The target is the putative damage-inducible protein DinB from Bacillaceae, or possibly one domain of it: MKQSAIGLVEYHCWATKKILSYLQVLPRNVLTLPINNVFPNIESVLVHMLAVDELWLERMKGNEQSEIEEKYGWPVKQFILAYDRFLEDLRNFVSHAGDVNAVVSYMNGKGEKGTNTILEIIYHIVNQGAYHRGNISVMLHQAGYDSIATDYIHFLKENE

The starting binder is a nanobody, numbered sequentially along its chain, as is the target: QVQLQESGGGLVQAGGSLRLSCAASGRVSSIEAMGWFRQAPGKEREFVATINWIGSNTYYTDSVKGRFTISRDNAKNTVYLQMNSLKPDDTAVYYCAAAEWAVVDTEQEDLYKYWGQGTQVTVSS

In silico complex, binder last:
């Protein structure tokens, strides 16, 4: 169970690094190009992704009253620096977790109490990451750029 | 952790060529960029060249453009710096560096997380 959780976190790290490194080599205005989508641009997706990832890590650390904090106006490098810190912290948290089946309590955005295991939260972080990278891939295509593959199977094949 | 090992330094006559190698080991799947820096005696370390994994994008400092070529061997996790038309001003200790993120200009040198021990290149007139 814990080894599988570590493997999922490594996938999330790999996939996050791939997509942000790709955005880094594209023109600077790509983040803010208007896209006809639920999110108005790629920046909005990145802001949401980072904020939600940081929130779930704080919840797993026992910060029951943690809130989403979204920060706009960043170049890709600033997202990279924030994600570098987050991913290292997430990796360290999972490595030192005693029991991935331990229950975490938190307050959701509606003021309702939620409870989930550490393992369930890690699955959520990883799956929500894949969901939003899918959004970014579609938005890149709409903006006239290629997307990149960040599928879990692709990660496994690179680590054979 | 990523470990970097440089090789290929030495003494060469002005106008000559050298090829530096940097082999990465450890958690090499985390690498997204590798590059070369150099430090001449009494000077600050300066950027030379970068190659990113994504798109194989390369970047060079102005003083080496057209003379140096950075390349990589994906199968060996090894990066090369081919240095042609060497000048005495190219004399320095050359350091290999690696980042876990793409690096696109000299203002992003703080993204380089792993460093080698350096290899001496000396260009005699």
């Amino acid at each position: 169970m814990k080894q599988s959780a570590i493997g999922l976190v490594e996938y999330h790290c790999w996939a996050t690094k791939k997509i942000l490194s790709y955005l880094q080599v594209l023109p600077r205005n790509v983040l803010t190009l208007p896209i006809n989508n639920v999110f108005p641009n790629i920046e909005s997706v990145l802001v949401h992704m980072l904020a939600v990832d940081e929130l779930w890590l704080e919840r797993m650390k026992g910060n029951e009253q943690s809130e989403i904090e979204e920060k706009y106006g960043w170049p890709v490098k600033q997202f990279i620096l924030a994600y570098d810190r987050f991913l290292e912290d997430l990796r360290n948290f999972v490595s030192h977790a005693g029991d991935v089946n331990a229950v975490v309590s938190y307050m959701n955005g509606k003021g309702e109490k939620g409870t989930n295991t550490i393992l369930e939260i890690i699955y959520h972080i990883v799956n929500q990451g894949a969901y939003h990278r899918g959004n970014i891939s579609v938005m890149l295509h709409q903006a006239g750029y290629d997307s990149i593959a960040t599928d879990y199977i692709h990660f496994l094949k690179e680590n054979e | 952790q990523v470990q970097l090992q440089e090789s290929g330094g030495g003494l060469v006559q002005a106008g000559g060529s050298l090829r530096l190698s940097c082999a990465a080991s450890g958690r090499v799947s985390s690498i997204e960029a590798m590059g070369w820096f150099r430090q001449a005696p009494g000077k600050e370390r300066e950027f030379v060249a970068t190659i990113n994994w994504i798109g194989s994008n390369t970047y060079y400092t102005d003083s080496v453009k057209g003379r140096f070529t950075i390349s990589r061997d994906n199968a060996k996790n090894t990066v090369y710096l081919q240095m042609n038309s060497l000048k005495p001003d190219d004399t320095a200790v050359y350091y290999c560096a690696a980042a876990e993120w793409a690096v696109v200009d000299t203002e992003q040198e703080d993204l380089y997380k792993y460093w080698g021990q350096g290899t001496q290149v000396t260009v005699s007139s």

The site is largely helical. One target stretch presents Lys17, Lys18, Leu20, Ser21, Tyr22, Gln24 and Val25, and another presents Lys77, Ile80, Tyr83, Asp84, Leu87 and Arg91. The nanobody's CDR1 and CDR2 loops meet the first stretch, while CDR3 spans both.

Each mutant is made from the working design, the best so far, and compared with it. All structures and changes in binding described here come from computation, not experiment.

## Mutant 1: Glu32Leu

Glu32, in CDR1, lies against the target's Lys18 and forms a salt bridge with it. With leucine in its place, the mutant ranks far higher and becomes the working design.

Leu32 rests on the target's Lys17. Elsewhere, the binder's Ile54 reaches target Ile148, and its Arg27 loses a salt bridge to target Glu10. Lysine has a long hydrocarbon stem beneath its charge, and covering that stem with leucine may be worth more here than an exposed ion pair.

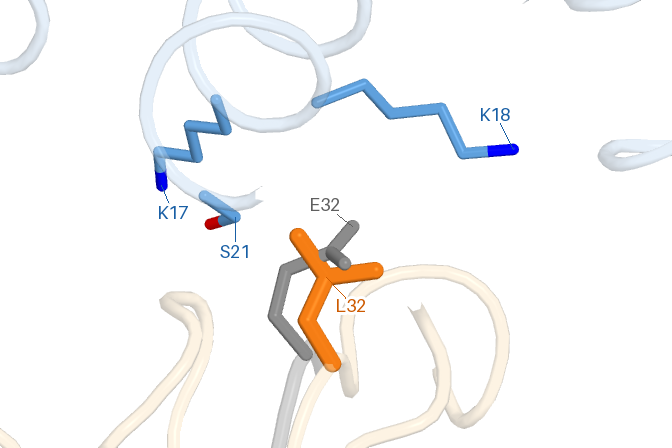
Glu32Leu beside target Lys17, Lys18 and Ser21, with the old side chain gray, the new one orange and the target's residues blue. Throughout, dashed lines are the polar contacts of just the one model drawn; the text goes by what most predictions agree on, which may be fewer bonds.

## Mutant 2: Trp101Phe+Asp110Gly

Both mutations fall in CDR3. Trp101 nestles among the target's Lys17, Leu20, Ile80, Tyr83, Asp84 and Leu87, hydrogen-bonding to Asp84, while Asp110 pairs with target Lys77. This mutant ranks far lower.

Phe101 no longer reaches Tyr83 or Leu87 and has no ring NH to offer Asp84. Gly110 gives up the salt bridge. An underfilled pocket is a plausible cause, though either mutation could contribute.

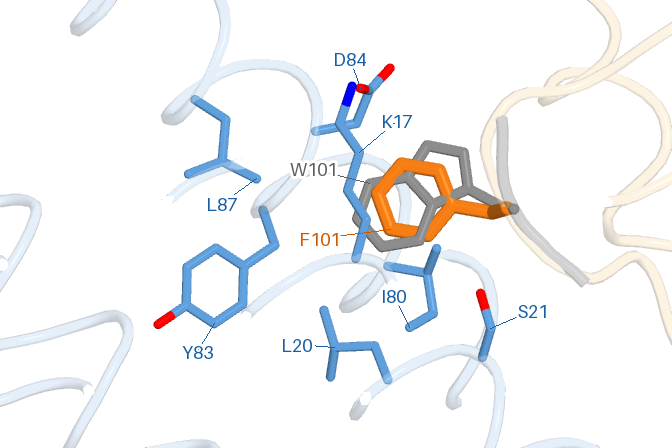
Trp101Phe among target Lys17, Leu20, Ile80, Tyr83, Asp84 and Leu87.

## Mutant 3: Trp53Leu+Ala102Ser

Trp53, in CDR2, has no lasting contact with the target. Ala102, in CDR3, sits against target Ser21 and Gln24 and hydrogen-bonds to both through its backbone. The pair ranks higher, and both mutations are carried forward.

Ser102 keeps the backbone bonds and adds hydrogen bonds to Gln24 and the backbone of Ser21. The binder's Arg27 regains target Glu10 and its Asn57 meets target Val25, though some CDR3 contacts with Val25 and Lys77 lapse. A small hydroxyl seems well suited to this polar spot, but Leu53, still out of contact, may help indirectly.

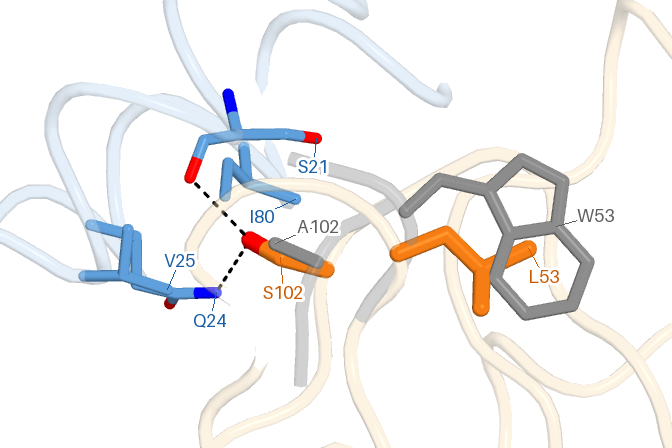
Ala102Ser and Trp53Leu, shown with target Ser21, Gln24, Val25 and Ile80.

## Mutant 4: Ser102Gly+Gln108Leu

Ser102 holds its hydrogen bonds to the target's Ser21 and Gln24, and Gln108, further along CDR3, also bonds to Gln24. Replacing both gives a lower rank.

Gly102 retains only the backbone bond to Ser21. Leu108 settles against target Lys77 and Leu81, while the binder's Val104 leaves Gln24 and its Leu111 shifts from target Ile80 to Leu81 and Asp84. The new nonpolar contacts apparently fail to repay the lost hold on Gln24.

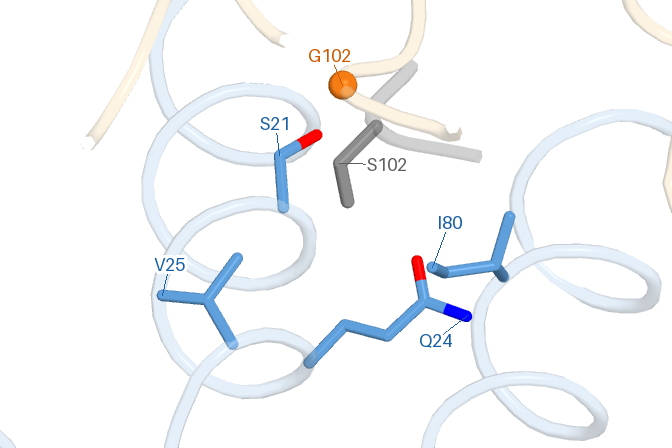
Ser102Gly near target Ser21, Gln24, Val25 and Ile80.

## Mutant 5: Asn52Tyr

Asn52, in CDR2, only grazes the target's Val25. The tyrosine mutant ranks far lower.

No reliable binding arrangement is predicted, so there are no new contacts to interpret. A residue that contributes little may still have little room around it, and the bulky ring could crowd either the target or the binder's own loops.

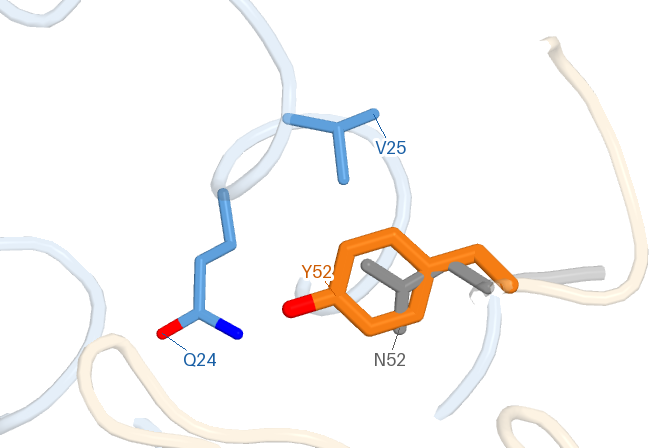
Asn52Tyr laid onto the working design's pose, beside target Gln24 and Val25.

## Mutant 6: Arg27Asn+Trp101Leu

Arg27, in CDR1, forms a salt bridge with the target's Glu10, and Trp101 fills the pocket between target Leu20, Ile80 and Leu87. The double mutant ranks far below the working design.

Its position on the target is uncertain. Asparagine lacks arginine's charge and reach, and leucine lacks tryptophan's broad ring. Since mutant 1 ranks well without the Glu10 bridge, suspicion falls more on position 101.

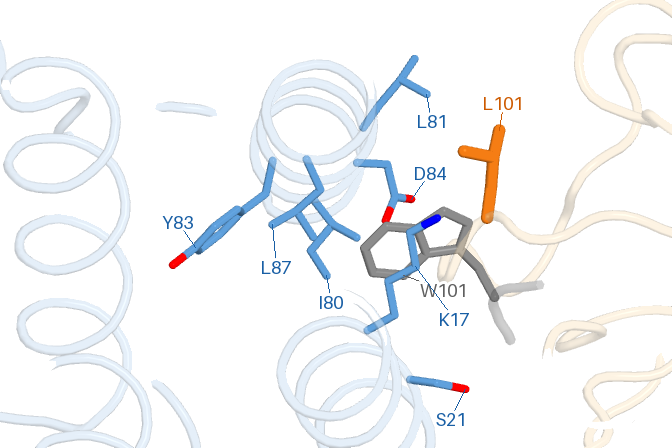
Trp101Leu with target Lys17, Ile80, Tyr83, Asp84 and Leu87.

## Mutant 7: Thr106Glu+Tyr112Phe

Neither Thr106 nor Tyr112, both in CDR3, touches the target consistently. Changing them together raises the rank, and this mutant becomes the working design.

Glu106 and Phe112 also stay clear of the target, so the contacts do not explain the gain. An effect on loop shape or overall charge is possible, and neither mutation can be credited alone.

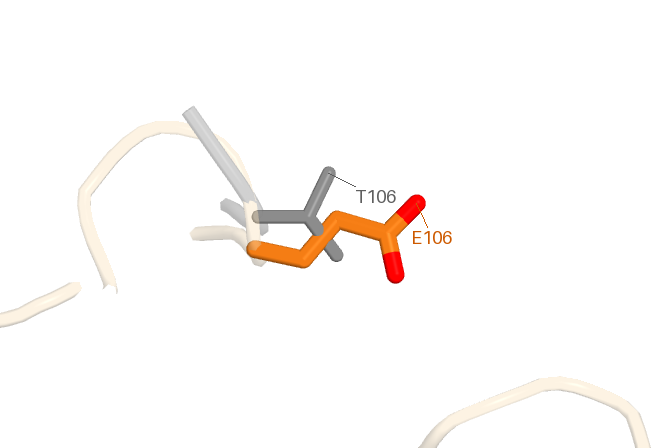
Thr106Glu, with no target residue close enough to be drawn.

## Mutant 8: Asn52Tyr

The same CDR2 mutation is now made alongside Glu106 and Phe112, with Asn52 still just brushing the target's Val25. It ranks far lower.

Again no convincing complex emerges. The repeat suggests a local difficulty with tyrosine that the changes in CDR3 do not relieve.

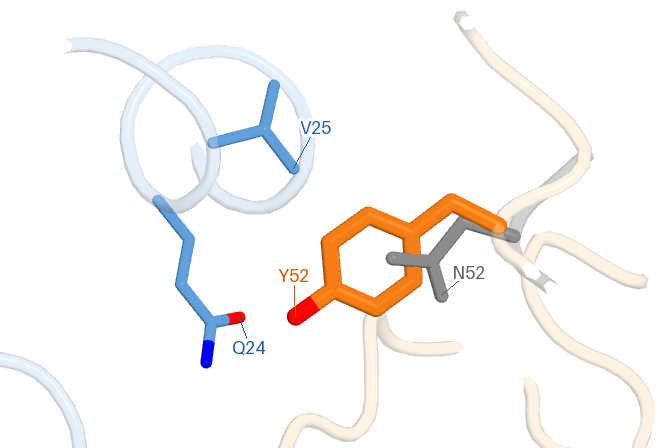
Asn52Tyr near target Gln24 and Val25.

## Mutant 9: Leu32Ile

Leu32 now lies across both Lys17 and Lys18 of the target. Its isomer isoleucine ranks far lower.

Ile32 keeps both lysines and even adds target Ser21, but other contacts disappear: binder Ser29 with the backbone of target Glu158, binder Ile54 with Ser21, and binder Asp105 with target Lys77. Isoleucine branches closer to the backbone, which may nudge the loop and unsettle the wider fit. Being hydrophobic is evidently not enough here.

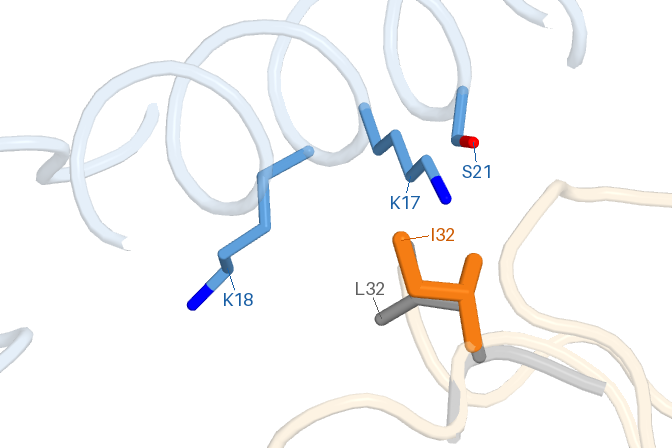
Leu32Ile against target Lys17, Lys18 and Ser21.

## Mutant 10: Asp110Ala

Asp110 pairs with the target's Lys77 in the starting design, but by now has no persistent partner there. The alanine mutant ranks about level, and the working design keeps its aspartate.

Ala110 makes no lasting contact either. The charge appears dispensable, perhaps because the binder's Asp105 and Glu107 now engage Lys77.

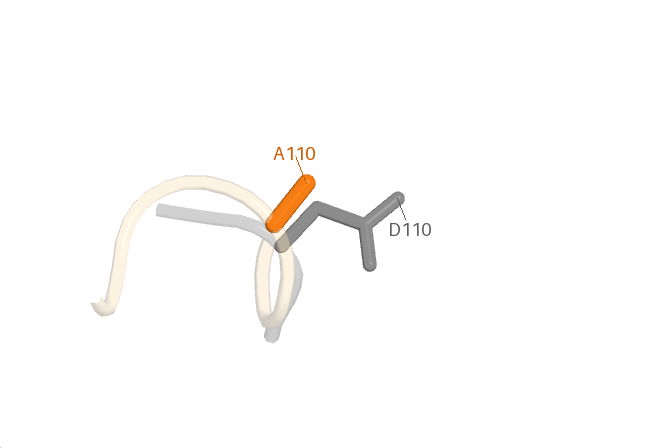
Asp110Ala, with no target residue near enough to appear.

## Mutant 11: Trp101Phe+Gln108Glu

Trp101 occupies its pocket and bonds to the target's Asp84, while Gln108 bonds to target Gln24. The rank falls far lower with these two mutations.

The mutant cannot be placed on the target with confidence. Phenylalanine removes bulk and a hydrogen-bond donor, and glutamate adds charge to an already acidic loop. Either could matter, though Phe101 is shared with mutant 2, which fares similarly.

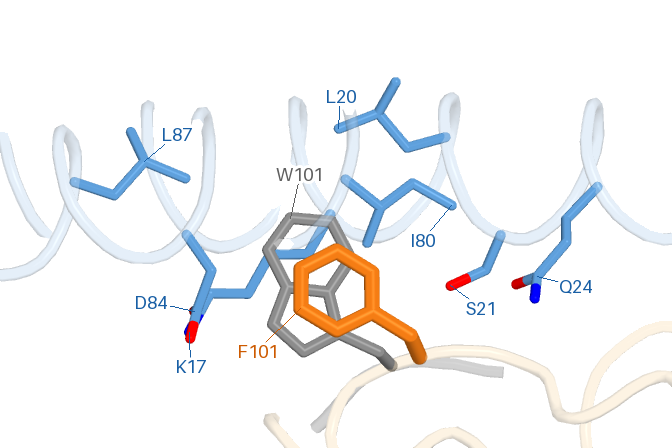
Trp101Phe with target Lys17, Leu20, Ile80, Asp84 and Leu87.

## Mutant 12: Asn52Tyr+Ser56Gly

Within CDR2, Asn52 makes glancing contact with the target's Val25, and Ser56 has no regular partner on the target. This combination ranks far lower.

It yields no dependable model of the complex. Whatever flexibility glycine lends the loop, it does not seem to make room for tyrosine.

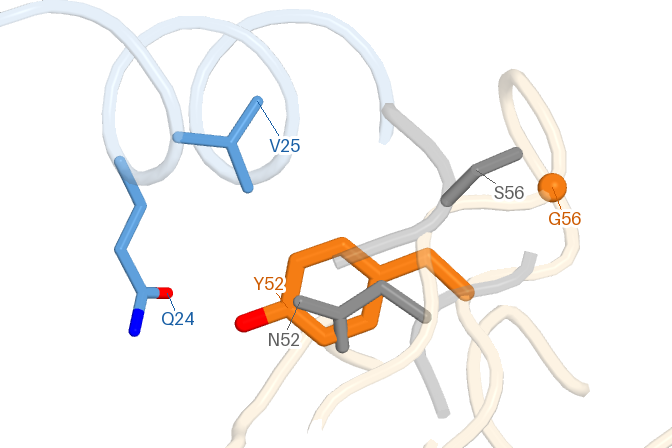
Asn52Tyr and Ser56Gly, shown with target Gln24 and Val25.

## Mutant 13: Trp101Phe+Ser102Asn

These CDR3 neighbors serve adjoining patches: Trp101 the pocket beside the target's Leu20, and Ser102 the polar groups of target Ser21 and Gln24. Their joint replacement ranks far lower.

How this mutant would sit is unresolved. Asparagine can form hydrogen bonds but may be too large for serine's place. Its effect cannot be separated from the loss of tryptophan.

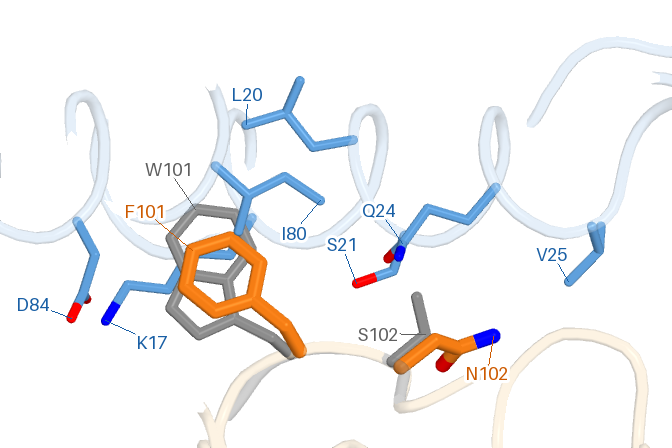
Trp101Phe and Ser102Asn among target Lys17, Leu20, Ser21, Gln24, Ile80 and Asp84.

## Mutant 14: Glu100Ala

Glu100, in CDR3, lies along the target's Lys17 and forms a salt bridge with it. Trimming it to alanine leaves the mutant ranked far lower.

No trustworthy pose remains. This single mutation shows that the predictions depend on Glu100, probably because it pairs with the charge of a lysine whose stem is covered by the binder's Leu32 and Trp101. A partly buried charge needs a partner more than an exposed one does.

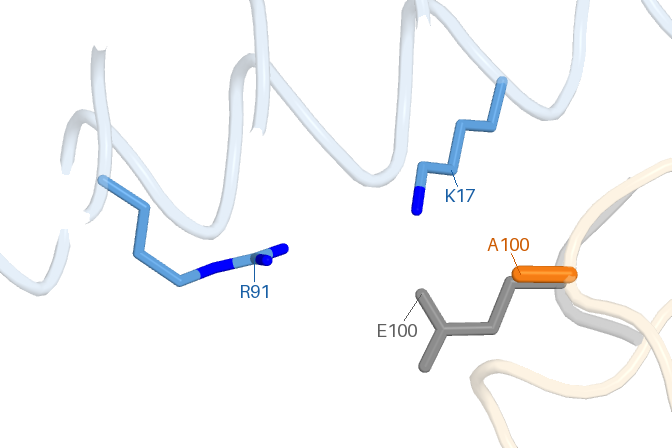
Glu100Ala near target Lys17 and Arg91.

## Mutant 15: Ile54Pro+Ser102Gly

Ile54, in CDR2, leans on the target's Ser21 and Tyr22, and Ser102 bonds to target Ser21 and Gln24. The mutant ranks lower.

Pro54 loses touch with the target. Gly102 preserves the backbone bonds to Ser21 and Gln24, but those of the hydroxyl are gone. The binder's Glu100 gains a salt bridge to target Arg91, apparently too little to offset the losses on either side of Ser21.

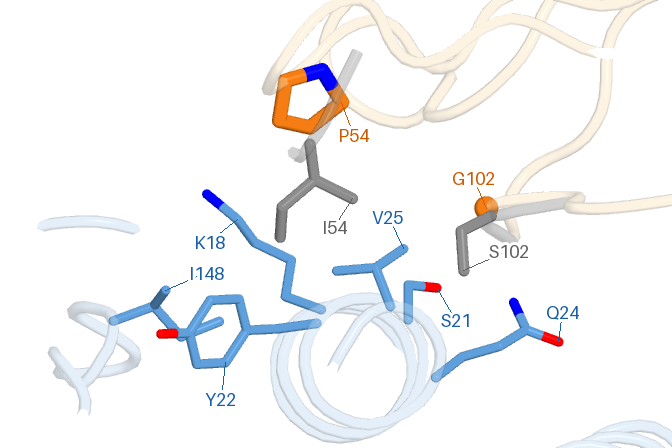
Ser102Gly and Ile54Pro, shown with target Ser21, Tyr22, Gln24 and Val25.

## Mutant 16: Leu32Asn+Trp101Leu

Leu32 covers the target's Lys17 and Lys18, and Trp101 reaches from Lys17 across to target Tyr83 and Leu87. With both replaced, the design ranks far lower.

Asn32 hydrogen-bonds to Lys18 and target Ser21 but leaves Lys17. Leu101 touches only Lys17, Leu20 and Asp84 of the target and loses the hydrogen bond, while the binder's Leu111 slips off target Ile80. The new polar contacts, including another bridge from binder Glu100 to target Arg91, seem a poor exchange for so much nonpolar packing.

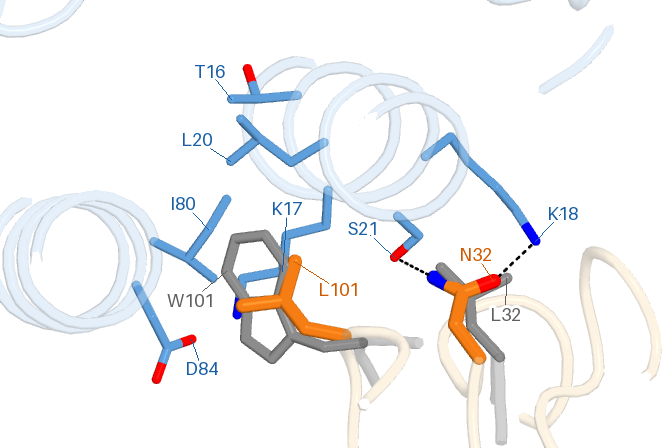
Trp101Leu and Leu32Asn among target Lys17, Lys18, Leu20, Ser21, Ile80 and Asp84.

## Mutant 17: Trp101Ala+Gln108Trp

Trp101 sits in its pocket by the target's Leu20 and Ile80, and Gln108 bonds to target Gln24. In effect, this mutant moves the tryptophan along CDR3, and it ranks far lower.

The prediction settles on no credible complex. Alanine would leave the pocket nearly empty, and a large ring at 108 evidently does not compensate and may itself be unwelcome.

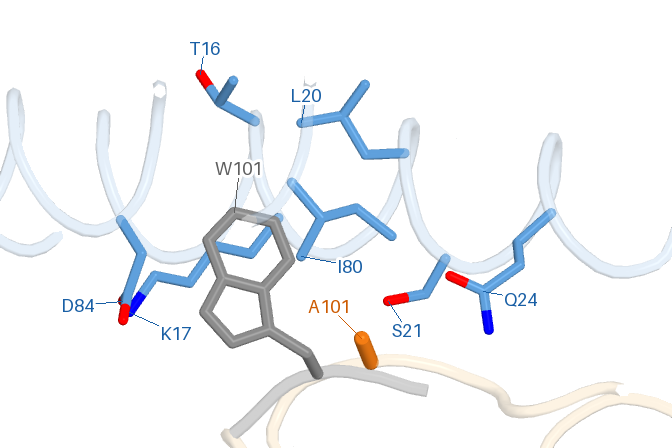
Trp101Ala with target Lys17, Leu20, Ser21, Ile80 and Asp84.

## The resulting design

Mutant 7 is the best overall. It carries Glu32Leu+Trp53Leu+Ala102Ser+Thr106Glu+Tyr112Phe, ranks far higher than the start and has a confidently predicted interface.

Its sequence is: QVQLQESGGGLVQAGGSLRLSCAASGRVSSILAMGWFRQAPGKEREFVATINLIGSNTYYTDSVKGRFTISRDNAKNTVYLQMNSLKPDDTAVYYCAAAEWSVVDEEQEDLFKYWGQGTQVTVSS

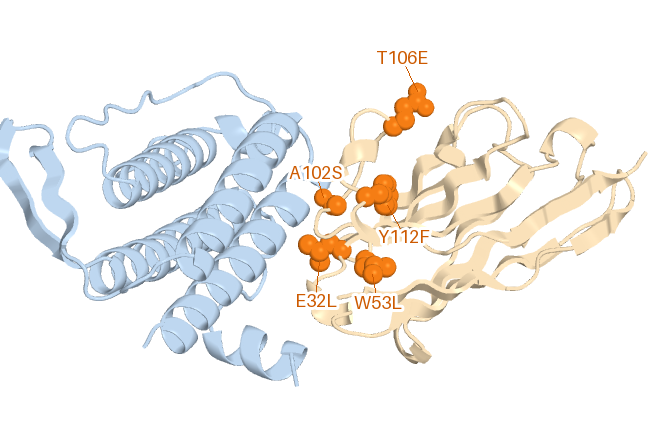
The whole final complex, with the target pale blue, the binder pale orange and the side chains that differ from the start as orange spheres.

The predictions favor a binder that encloses the target's Lys17, with leucine at 32 on its stem and glutamate at 100 on its charge. Beside them, they favor tryptophan at 101, filling the pocket lined by target Leu20, Ile80, Tyr83 and Leu87 and bonding to Asp84. Every mutant lacking that tryptophan ranks far lower, although each also carries another mutation.

Around target Ser21, Tyr22 and Gln24, the preferred set is a small hydrogen-bonding serine at 102, glutamine at 108 and nonpolar isoleucine at 54, again judged from paired mutations. At the edges, binder Asp105 and Glu107 meet target Lys77 and binder Arg27 meets target Glu10, while position 110 tolerates alanine.

The predictions argue against tyrosine at 52, isoleucine or glutamate at 32, alanine at 100 and anything smaller than tryptophan at 101. They favor a close fit around the target's Lys17 and the adjoining pocket over added contacts elsewhere.